# Shaping a nanobody against the helical face of a Kribbella recombinase

The target is a recombinase family protein from Kribbella, or possibly one domain of it: MKLVHGDIMEIREKQKPYVAVYIRELPMMSASDFRRARDGLIRFGQSRGLKVDDIFEEKLESVPDAFTQMIAKLQAVKGNVLIIPGVHHLTGLGNHPMEVLAAFHSYGIEILIAGHVE

The starting binder is a nanobody (VHH): QVQLQESGGGLVQAGGSLRLSCAASGSTSGIAMMGWYRQAPGKQRELVAVILGSVTFYADSVKGRFTISRDNAKNTVYLQMDSLRPEDTAVYYCNAKQKPRSGGNYWGQGTQVTVSS

Co-folded model of the target and the binder:
């Protein structure tokens, strides 16, 4: 009997994950700061060989509209990756940000925290 | 493979309360996220509340008035609706989503909630 580990890895290698970016307006963030952060998340994904498929931009006055749209999209697709600038972008959703991260991880979403773009 | 049955809808006066229930049956292993959506006449279906493990998310319009909870032993999700307003009038749909490996996304048939002024 052949080892099946390679078969699983081969299947995964041929299917690209769906990659979402979630970024939120913050009260002290200028429009140019926001654009730089957003563009930095795309570069962060590229540095890891990930092509960003959708960018969910949350406006301060519309929280959590973009977040809920992102949730619906992530459930429709296989192999999800979510890129965020930092855990503080998960505040104001009614739960402690670390609990949100844990719940997404247990659901099967891989969360990448960019923090810094090179 | 998964069937969702909503109950608890009805007519209530503004300021009143209702509790919706949604029981999942069939192949319920792998259900990780459950929630409630609603659709008012002439409007798009909108998210009301979602529960994933111990984490809950609410539409801004219902936050502080509605509470989602889940009994995993019964595969049942609840929506406690307090301080009801006429604009909460809608058909409420239960949704259950399995982890990505399983892939299932299931909807109930809906239950009517009508809030009279």
């Amino acid at each position: 009997m052949k080892l099946v580990h390679g078969d699983i890895m081969e299947i995964r290698e041929k299917q690209k994950p769906y990659v979402a970016v979630y970024i939120r307006e913050l009260p002290m963030m200028s429009a140019s700061d926001f654009r730089r952060a957003r563009d930095g998340l795309i570069r962060f994904g590229q540095s890891r060989g990930l092509k960003v498929d959708d960018i969910f931009e949350e406006k301060l006055e519309s929280v959590p509209d973009a977040f809920t749209q992102m949730i619906a999209k992530l459930q429709a697709v296989k192999g999800n990756v979510l890129i965020i600038p930092g855990v503080h972008h998960l505040t104001g959703l009614g739960n402690h940000p670390m609990e949100v991260l844990a719940a997404f991880h247990s659901y099967g979403i891989e969360i990448l925290i960019a923090g810094h773009v090179e | 493979q998964v069937q969702l049955q909503e109950s608890g809808g009805g007519l209530v006066q503004a300021g009143g309360s209702l509790r919706l229930s949604c029981a999942a049956s069939g192949s319920t292993s792998g259900i990780a996220m459950m929630g409630w959506y609603r659709q008012a006449p002439g409007k798009q279906r909108e998210l009301v509340a979602v529960i994933l493990g111990s984490v809950t998310f609410y539409a801004d319009s219902v936050k502080g008035r509605f509470t989602i909870s889940r009994d995993n032993a019964k595969n049942t999700v609840y929506l406690q609706m307090d301080s009801l307003r006429p604009e909460d009038t809608a058909v409420y749909y239960c949704n259950a989503k399995q982890k990505p490996r399983s892939g299932g996304n299931y909807w109930g048939q809906g239950t009517q909630v009508t809030v009279s002024s």

The site consists of two helical stretches of the target and their adjoining loops. One stretch presents Phe67, Thr68, Ile71 and Gln75, and the other Glu99, Val100, Ala103, Phe104 and Tyr107. From the binder's CDR2, Leu52, Val55 and Phe57 lie against this largely nonpolar surface, while CDR1 and CDR3 meet the target at Gln75 and Tyr107. Numbering is sequential along each chain and follows no antibody scheme.

All structures and outcomes here are computed rather than measured, with each change in binding reflecting how a predictive model rates the variant's interface. Each variant is built on and compared with the incumbent, the best design up to that point.

## CDR2 and CDR3 across the helical face

Together, V55S and F57V are expected to hurt binding severely. In the starting design, binder Val55 rests on target Asn95, Glu99, Val100 and Ala103, and binder Phe57 on target Phe67, Val100 and Phe104. The variant cannot be placed reliably on the target, perhaps because shrinking both side chains removes too much nonpolar surface.

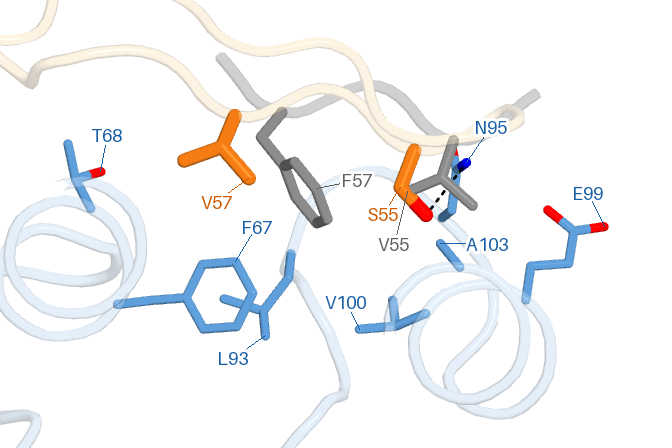
V55S and F57V near target Phe67, Asn95 and Val100, with old side chains in gray, new ones in orange and target residues in blue. Dashes in these pictures mark polar contacts in a single prediction; a bond that most other predictions lack is treated as absent in the text.

The CDR3 mutations K97G, R101G and S102P are expected to help, and all three pass into the new incumbent. Binder Lys97 lies against target Gln75, whereas Gly97 only grazes Gln75 and Tyr107. Binder Gly101 brushes target Lys78, Pro102 has no stable partner, and binder Pro100 loses its packing on target Tyr107. These contacts do not explain the gain, although the glycines and proline may favor a more suitable loop shape.

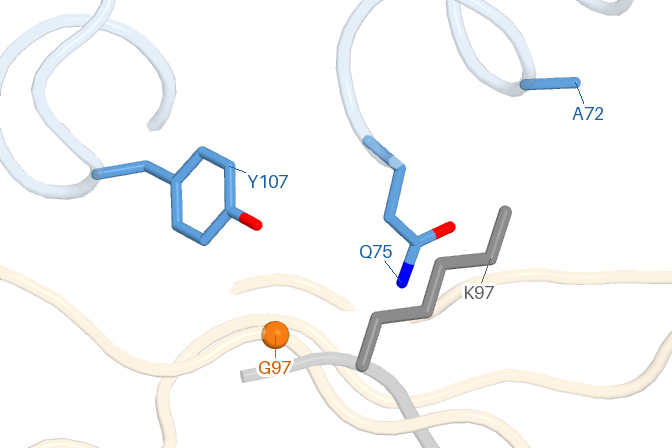
K97G beside target Ala72, Gln75 and Tyr107.

Adding V55Y, K99W and N105I is expected to hurt greatly. In the incumbent, binder Lys99 and Asn105 hydrogen-bond to the target backbone at Ser106 and Gln75, respectively, and Val55 sits against target Asn95, Glu99 and Ala103. No dependable complex emerges for the variant. Isoleucine cannot supply the asparagine's hydrogen bond, and the two aromatic side chains may be hard to accommodate.

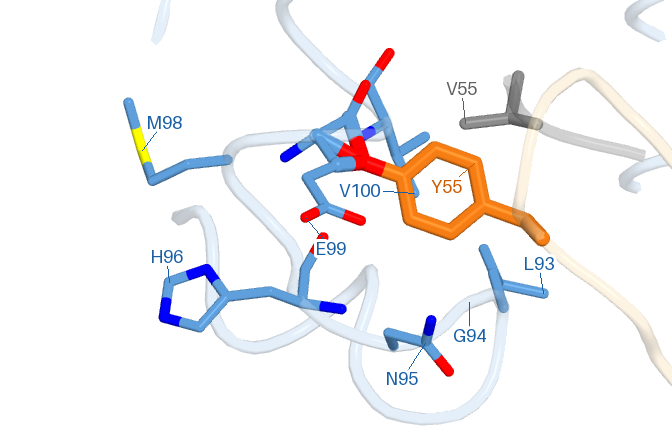
V55Y near target Leu93, Asn95, Glu99 and Val100.

A variant carrying V50I, F57M and G103L is expected to hurt binding badly, and its position on the target is uncertain. Beforehand, binder Val50 and Gly103 only skim target Ile71 and Lys78, respectively, while Phe57 is well seated. Trading that ring for flexible methionine could loosen the packing, or leucine could deny CDR3 a conformation open to glycine.

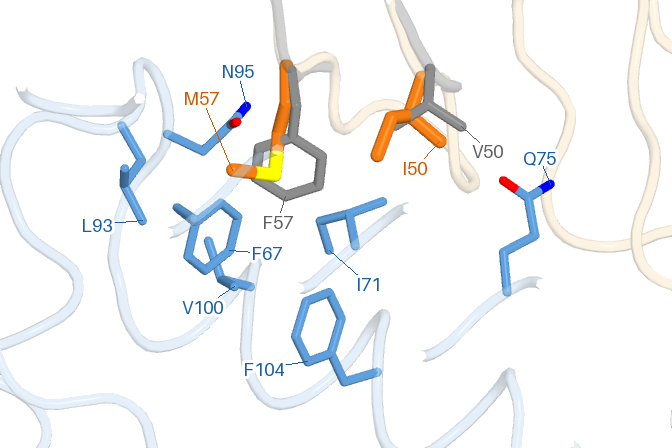
F57M and V50I, overlaid on the earlier design's pose, with target Phe67, Ile71 and Phe104.

## Around target Tyr107 and Ile71

L52H with G97S is expected to hurt. Binder Leu52 spans target Ala103, Phe104 and Tyr107; histidine keeps only Ala103 of these, hydrogen-bonding to its backbone and to target Ser106. Binder Ser97 gains a hydrogen bond to target Tyr107 and Gly101 a backbone bond to target Gln75, but Val55 and Thr56 of the binder release target Asn95. The added polar contacts apparently fail to repay what CDR2 gives up.

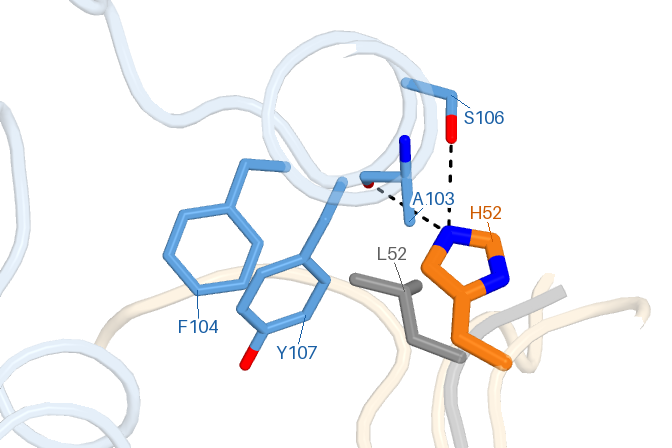
L52H among target Ala103, Phe104, Ser106 and Tyr107.

The pairing of V50I and T56K is expected to hurt binding. The larger Ile50 now packs against target Ile71, but binder Leu47 loses its own contact there, so one interaction seems merely to replace another. Lys56 keeps the hydrogen bond that Thr56 makes to target Asn95, since it comes from the binder's backbone, and the charged side chain finds no new partner.

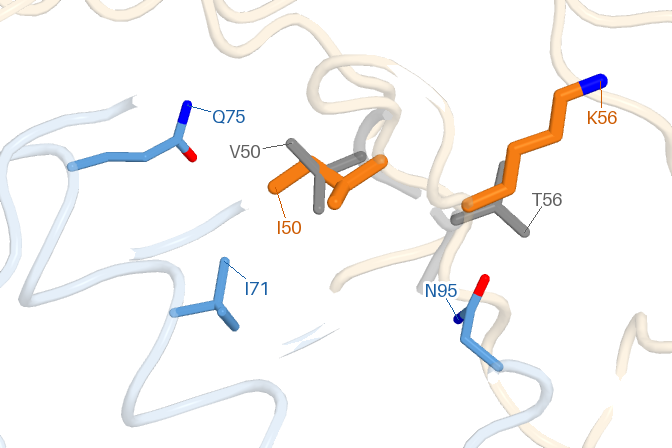
T56K and V50I with target Ile71, Gln75 and Asn95.

When L52V accompanies Y58A, the change is expected to hurt severely, leaving no trustworthy binding mode. Valine may be too short to cover target Ala103, Phe104 and Tyr107 as leucine does. Binder Tyr58 makes only glancing contact with target Pro64 and Thr68, though its ring might help support CDR2 itself.

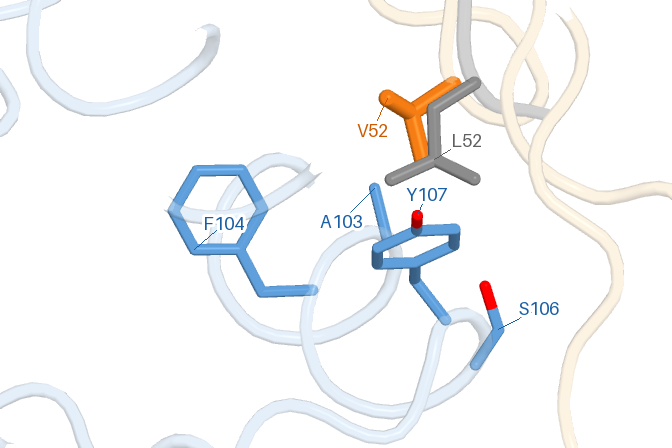
L52V facing target Ala103, Phe104 and Tyr107.

G97K, Q98E and G101A, taken together, are expected to hurt a great deal. The replaced binder residues lie at the fringes of target Gln75, Lys78 and Tyr107, so little direct contact is at stake, yet the variant finds no reliable placement. Both recently acquired glycines are gone, which fits the idea that this loop benefits from small, flexible residues.

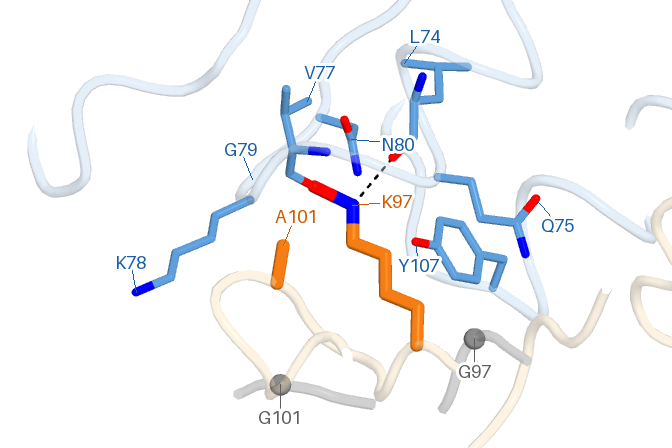
G97K and G101A near target Gln75, Lys78 and Tyr107.

## The CDR2 patch from target Phe67 to Asn95

The mutations L52I and V55I are expected to hurt strongly. Ile52 retains target Ala103 and Phe104 but loses Tyr107, while Ile55 reaches only the target residues that valine already touches. Isoleucine branches closer to the backbone than leucine, so shape at position 52 may matter as much as hydrophobicity.

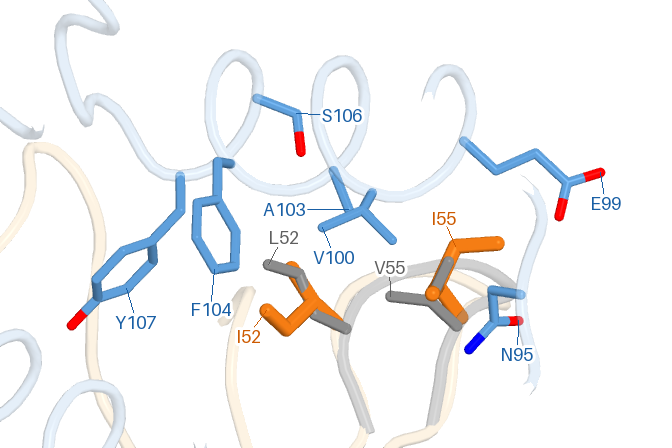
V55I and L52I against target Asn95, Glu99, Ala103, Phe104 and Tyr107.

Combining F57V with G103I is expected to hurt heavily, and no convincing complex is predicted. Valine probably cannot bridge target Phe67, Val100 and Phe104 as the phenyl ring does. However, the binder also loses Gly103, near target Lys78, and either mutation could be responsible.

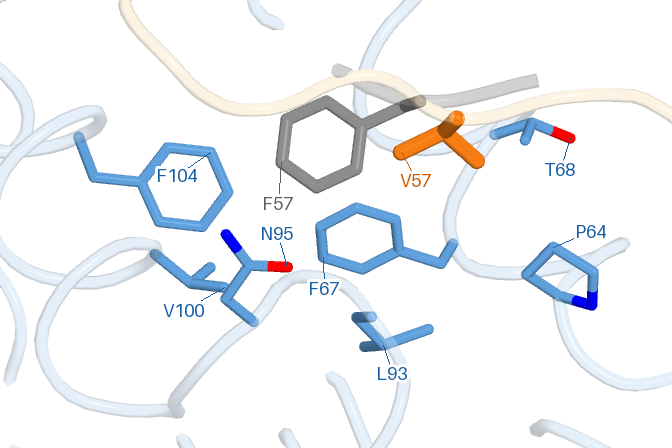
F57V beside target Phe67, Val100 and Phe104.

V55N and G104D are jointly expected to help, making this variant the incumbent. Where valine offers only packing, Asn55 hydrogen-bonds to the target backbone at Asn95 and Glu99 and leans on target Val100. Binder Ser54 takes over from Thr56 in bonding to target Asn95, and binder Met33 reaches target Ile71. Asp104 has no settled contact in this model, which points toward the CDR2 hydrogen bonds without isolating their effect.

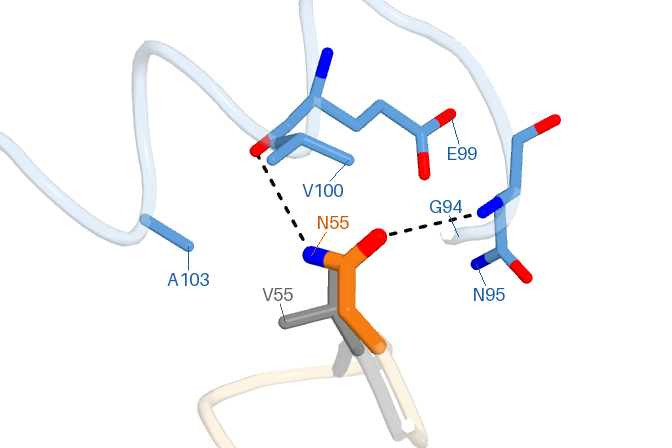
V55N next to target Asn95, Glu99 and Val100.

On this background, A32G, F57I and G103S are expected to hurt sharply. In the incumbent, binder Ala32 touches target Tyr107, and Phe57 nestles among target Phe67, Ile71, Leu93, Val100 and Phe104. Both side chains shrink while CDR3 loses a glycine, and the variant's placement is too uncertain to show which change matters.

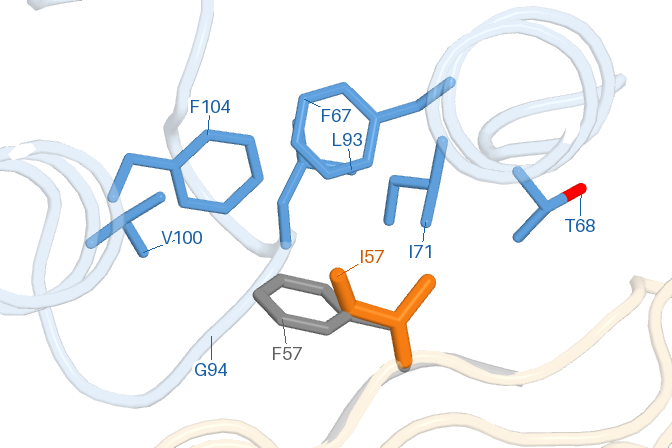
F57I, overlaid on the earlier design's pose, among target Phe67, Ile71, Leu93, Val100 and Phe104.

The set A32G, N55V and F57I is expected to help, and all three mutations are carried forward. Gly32 scarcely reaches target Tyr107, and Ile57 keeps a smaller footprint on target Phe67 and Phe104. The restored Val55 covers target Asn95, Glu99, Val100 and Ala103, and binder Thr56 again replaces Ser54 as the partner of target Asn95. In the binder's framework, Asp60 gains contact with target Ser62 and a backbone hydrogen bond to target Asp65, suggesting a modest reseating.

Because the preceding variant shares A32G and F57I, its poor showing probably stems from Ser103 or from a mismatch between those mutations and Asn55.

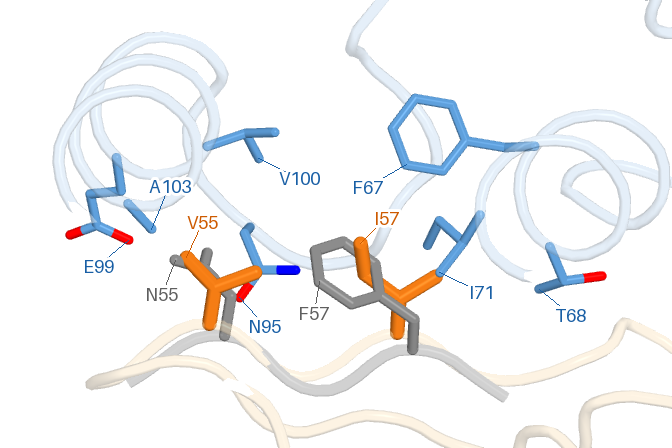
F57I and N55V with target Phe67, Asn95, Val100 and Ala103.

## The Lys78 edge and the central nonpolar surface

Introducing T56Y, P100E and P102W is expected to hurt greatly. By now, binder Pro102 is tucked among target Leu74, Gln75, Lys78, Gly79, Asn80, Tyr107 and Ile109. Tryptophan reaches target Ile71 and hydrogen-bonds to the backbone of target Gly79, but it gives up Asn80 and Tyr107, and binder Met33 comes away from Ile71. Tyr56 preserves the backbone bond to target Asn95, and Glu100 remains peripheral, so a poorer fit of the bulky indole is a plausible cause.

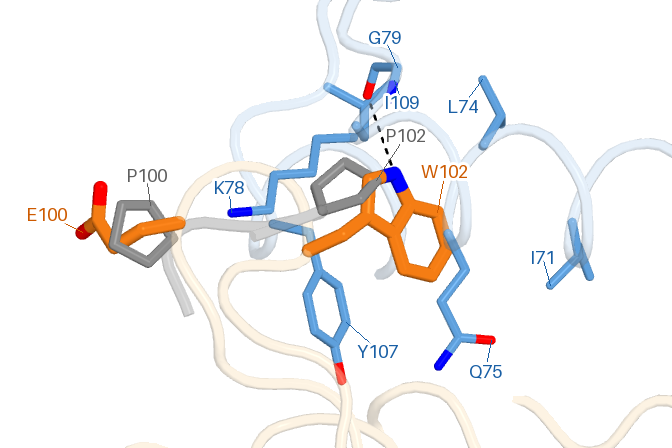
P102W and P100E near target Leu74, Gln75, Lys78, Tyr107 and Ile109.

I57L together with D104V is expected to hurt severely. Leu57 keeps target Phe67 but leaves Phe104 for Pro64, Thr68 and Ile71. Binder Val55 and Thr56 lose target Asn95, and binder Tyr37 loses target Ala72. Valine also abolishes the salt bridge that the incumbent's Asp104 makes with target Lys78, so both CDR2 and CDR3 may be less securely held.

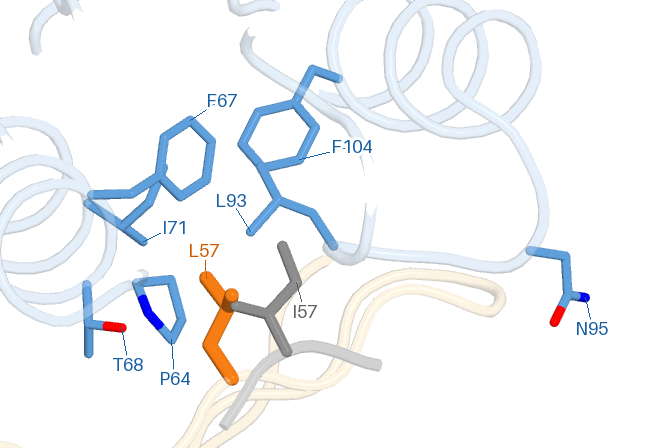
I57L among target Pro64, Phe67, Thr68, Ile71 and Phe104.

As a group, L52F, D104Y and N105T are expected to hurt badly. Despite its size, Phe52 touches target Ala103 and Phe104 without Tyr107. Tyr104 trades the salt bridge for a faint contact with target Lys78, while Thr105 maintains the hydrogen bond to the backbone of target Gln75. Binder Lys99 regains its bond to the backbone of target Ser106, but binder Gly101 loses its backbone bond with Tyr107, and Met33 and Pro102 shed some packing. A looser hold around target Tyr107 and Lys78 may account for the result.

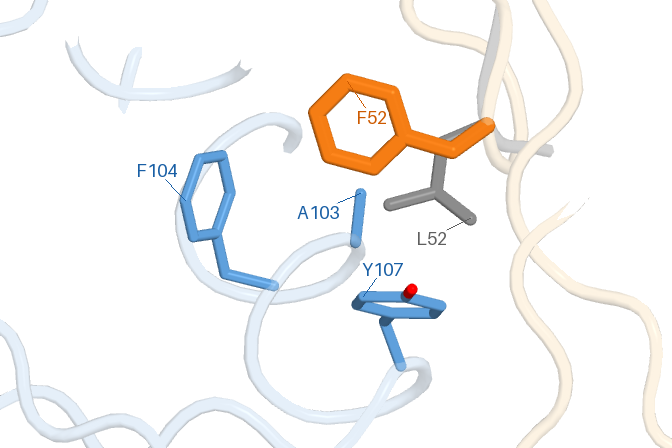
L52F against target Ala103, Phe104 and Tyr107.

With V55Y and A59R, the change is expected to hurt by a wide margin. Tyr55 extends to target Phe67 and Phe104 and hydrogen-bonds to the backbone of target Leu93, but it abandons target Glu99 and Ala103. Binder Thr56 also loses its bond to target Asn95. Arg59, like the alanine before it, hardly meets the target, so the large ring may be disturbing the seating of CDR2.

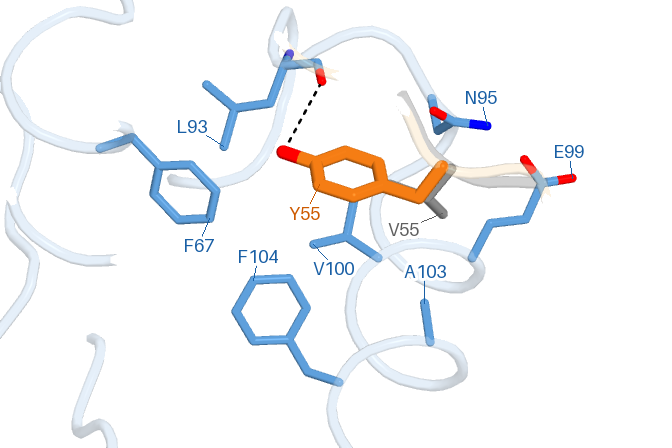
V55Y surrounded by target Phe67, Leu93, Asn95, Val100 and Phe104.

## The interface as a whole

The best design overall carries A32G, F57I, K97G, R101G, S102P and G104D. It is predicted to bind far better than the starting nanobody, with a confidently modelled interface.

Its sequence is: QVQLQESGGGLVQAGGSLRLSCAASGSTSGIGMMGWYRQAPGKQRELVAVILGSVTIYADSVKGRFTISRDNAKNTVYLQMDSLRPEDTAVYYCNAGQKPGPGDNYWGQGTQVTVSS

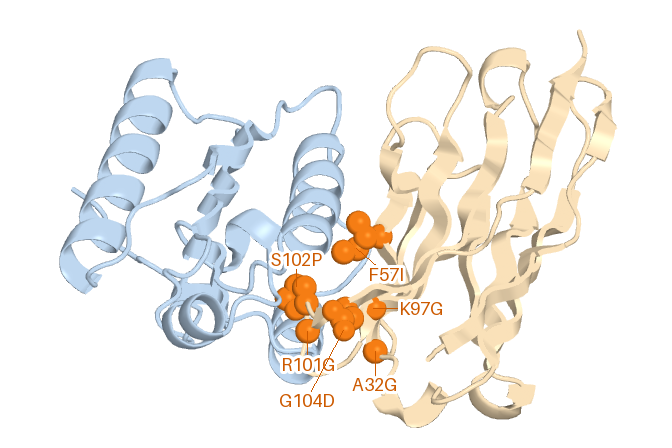
The final complex, with the target in pale blue, the binder in pale orange and side chains that differ from the start as orange spheres.

Every variant combines mutations, so preferences at single positions remain inferences. In CDR2, the predictions favor nonpolar side chains of closely matched shape. Leucine is the only residue tried at binder position 52 that packs against target Ala103, Phe104 and Tyr107 together. Position 57 suits phenylalanine or, in a compatible background, isoleucine, each bridging target Phe67 and Phe104. Position 55 suits a compact valine or a hydrogen-bonding asparagine, with a neighboring backbone group bonded to target Asn95. Binder Met33, Tyr37, Leu47 and Asp60 extend the interface along the target from Ser62 to Gln75.

In CDR3, the predictions favor glycine at 97, 101 and 103, and a proline at 102 that settles between target Leu74, Lys78 and Tyr107. They also favor aspartate at 104 opposite target Lys78, with Asn105 donating a hydrogen bond to the backbone of target Gln75.

The predictions argue against replacing binder Leu52 or Gly103, placing large aromatic residues at 55 or 102, shortening 57 to valine, or removing the charge at 104. New contacts are not expected to be enough when they come at the cost of the binder's hold on target Asn95, Phe104 or Tyr107.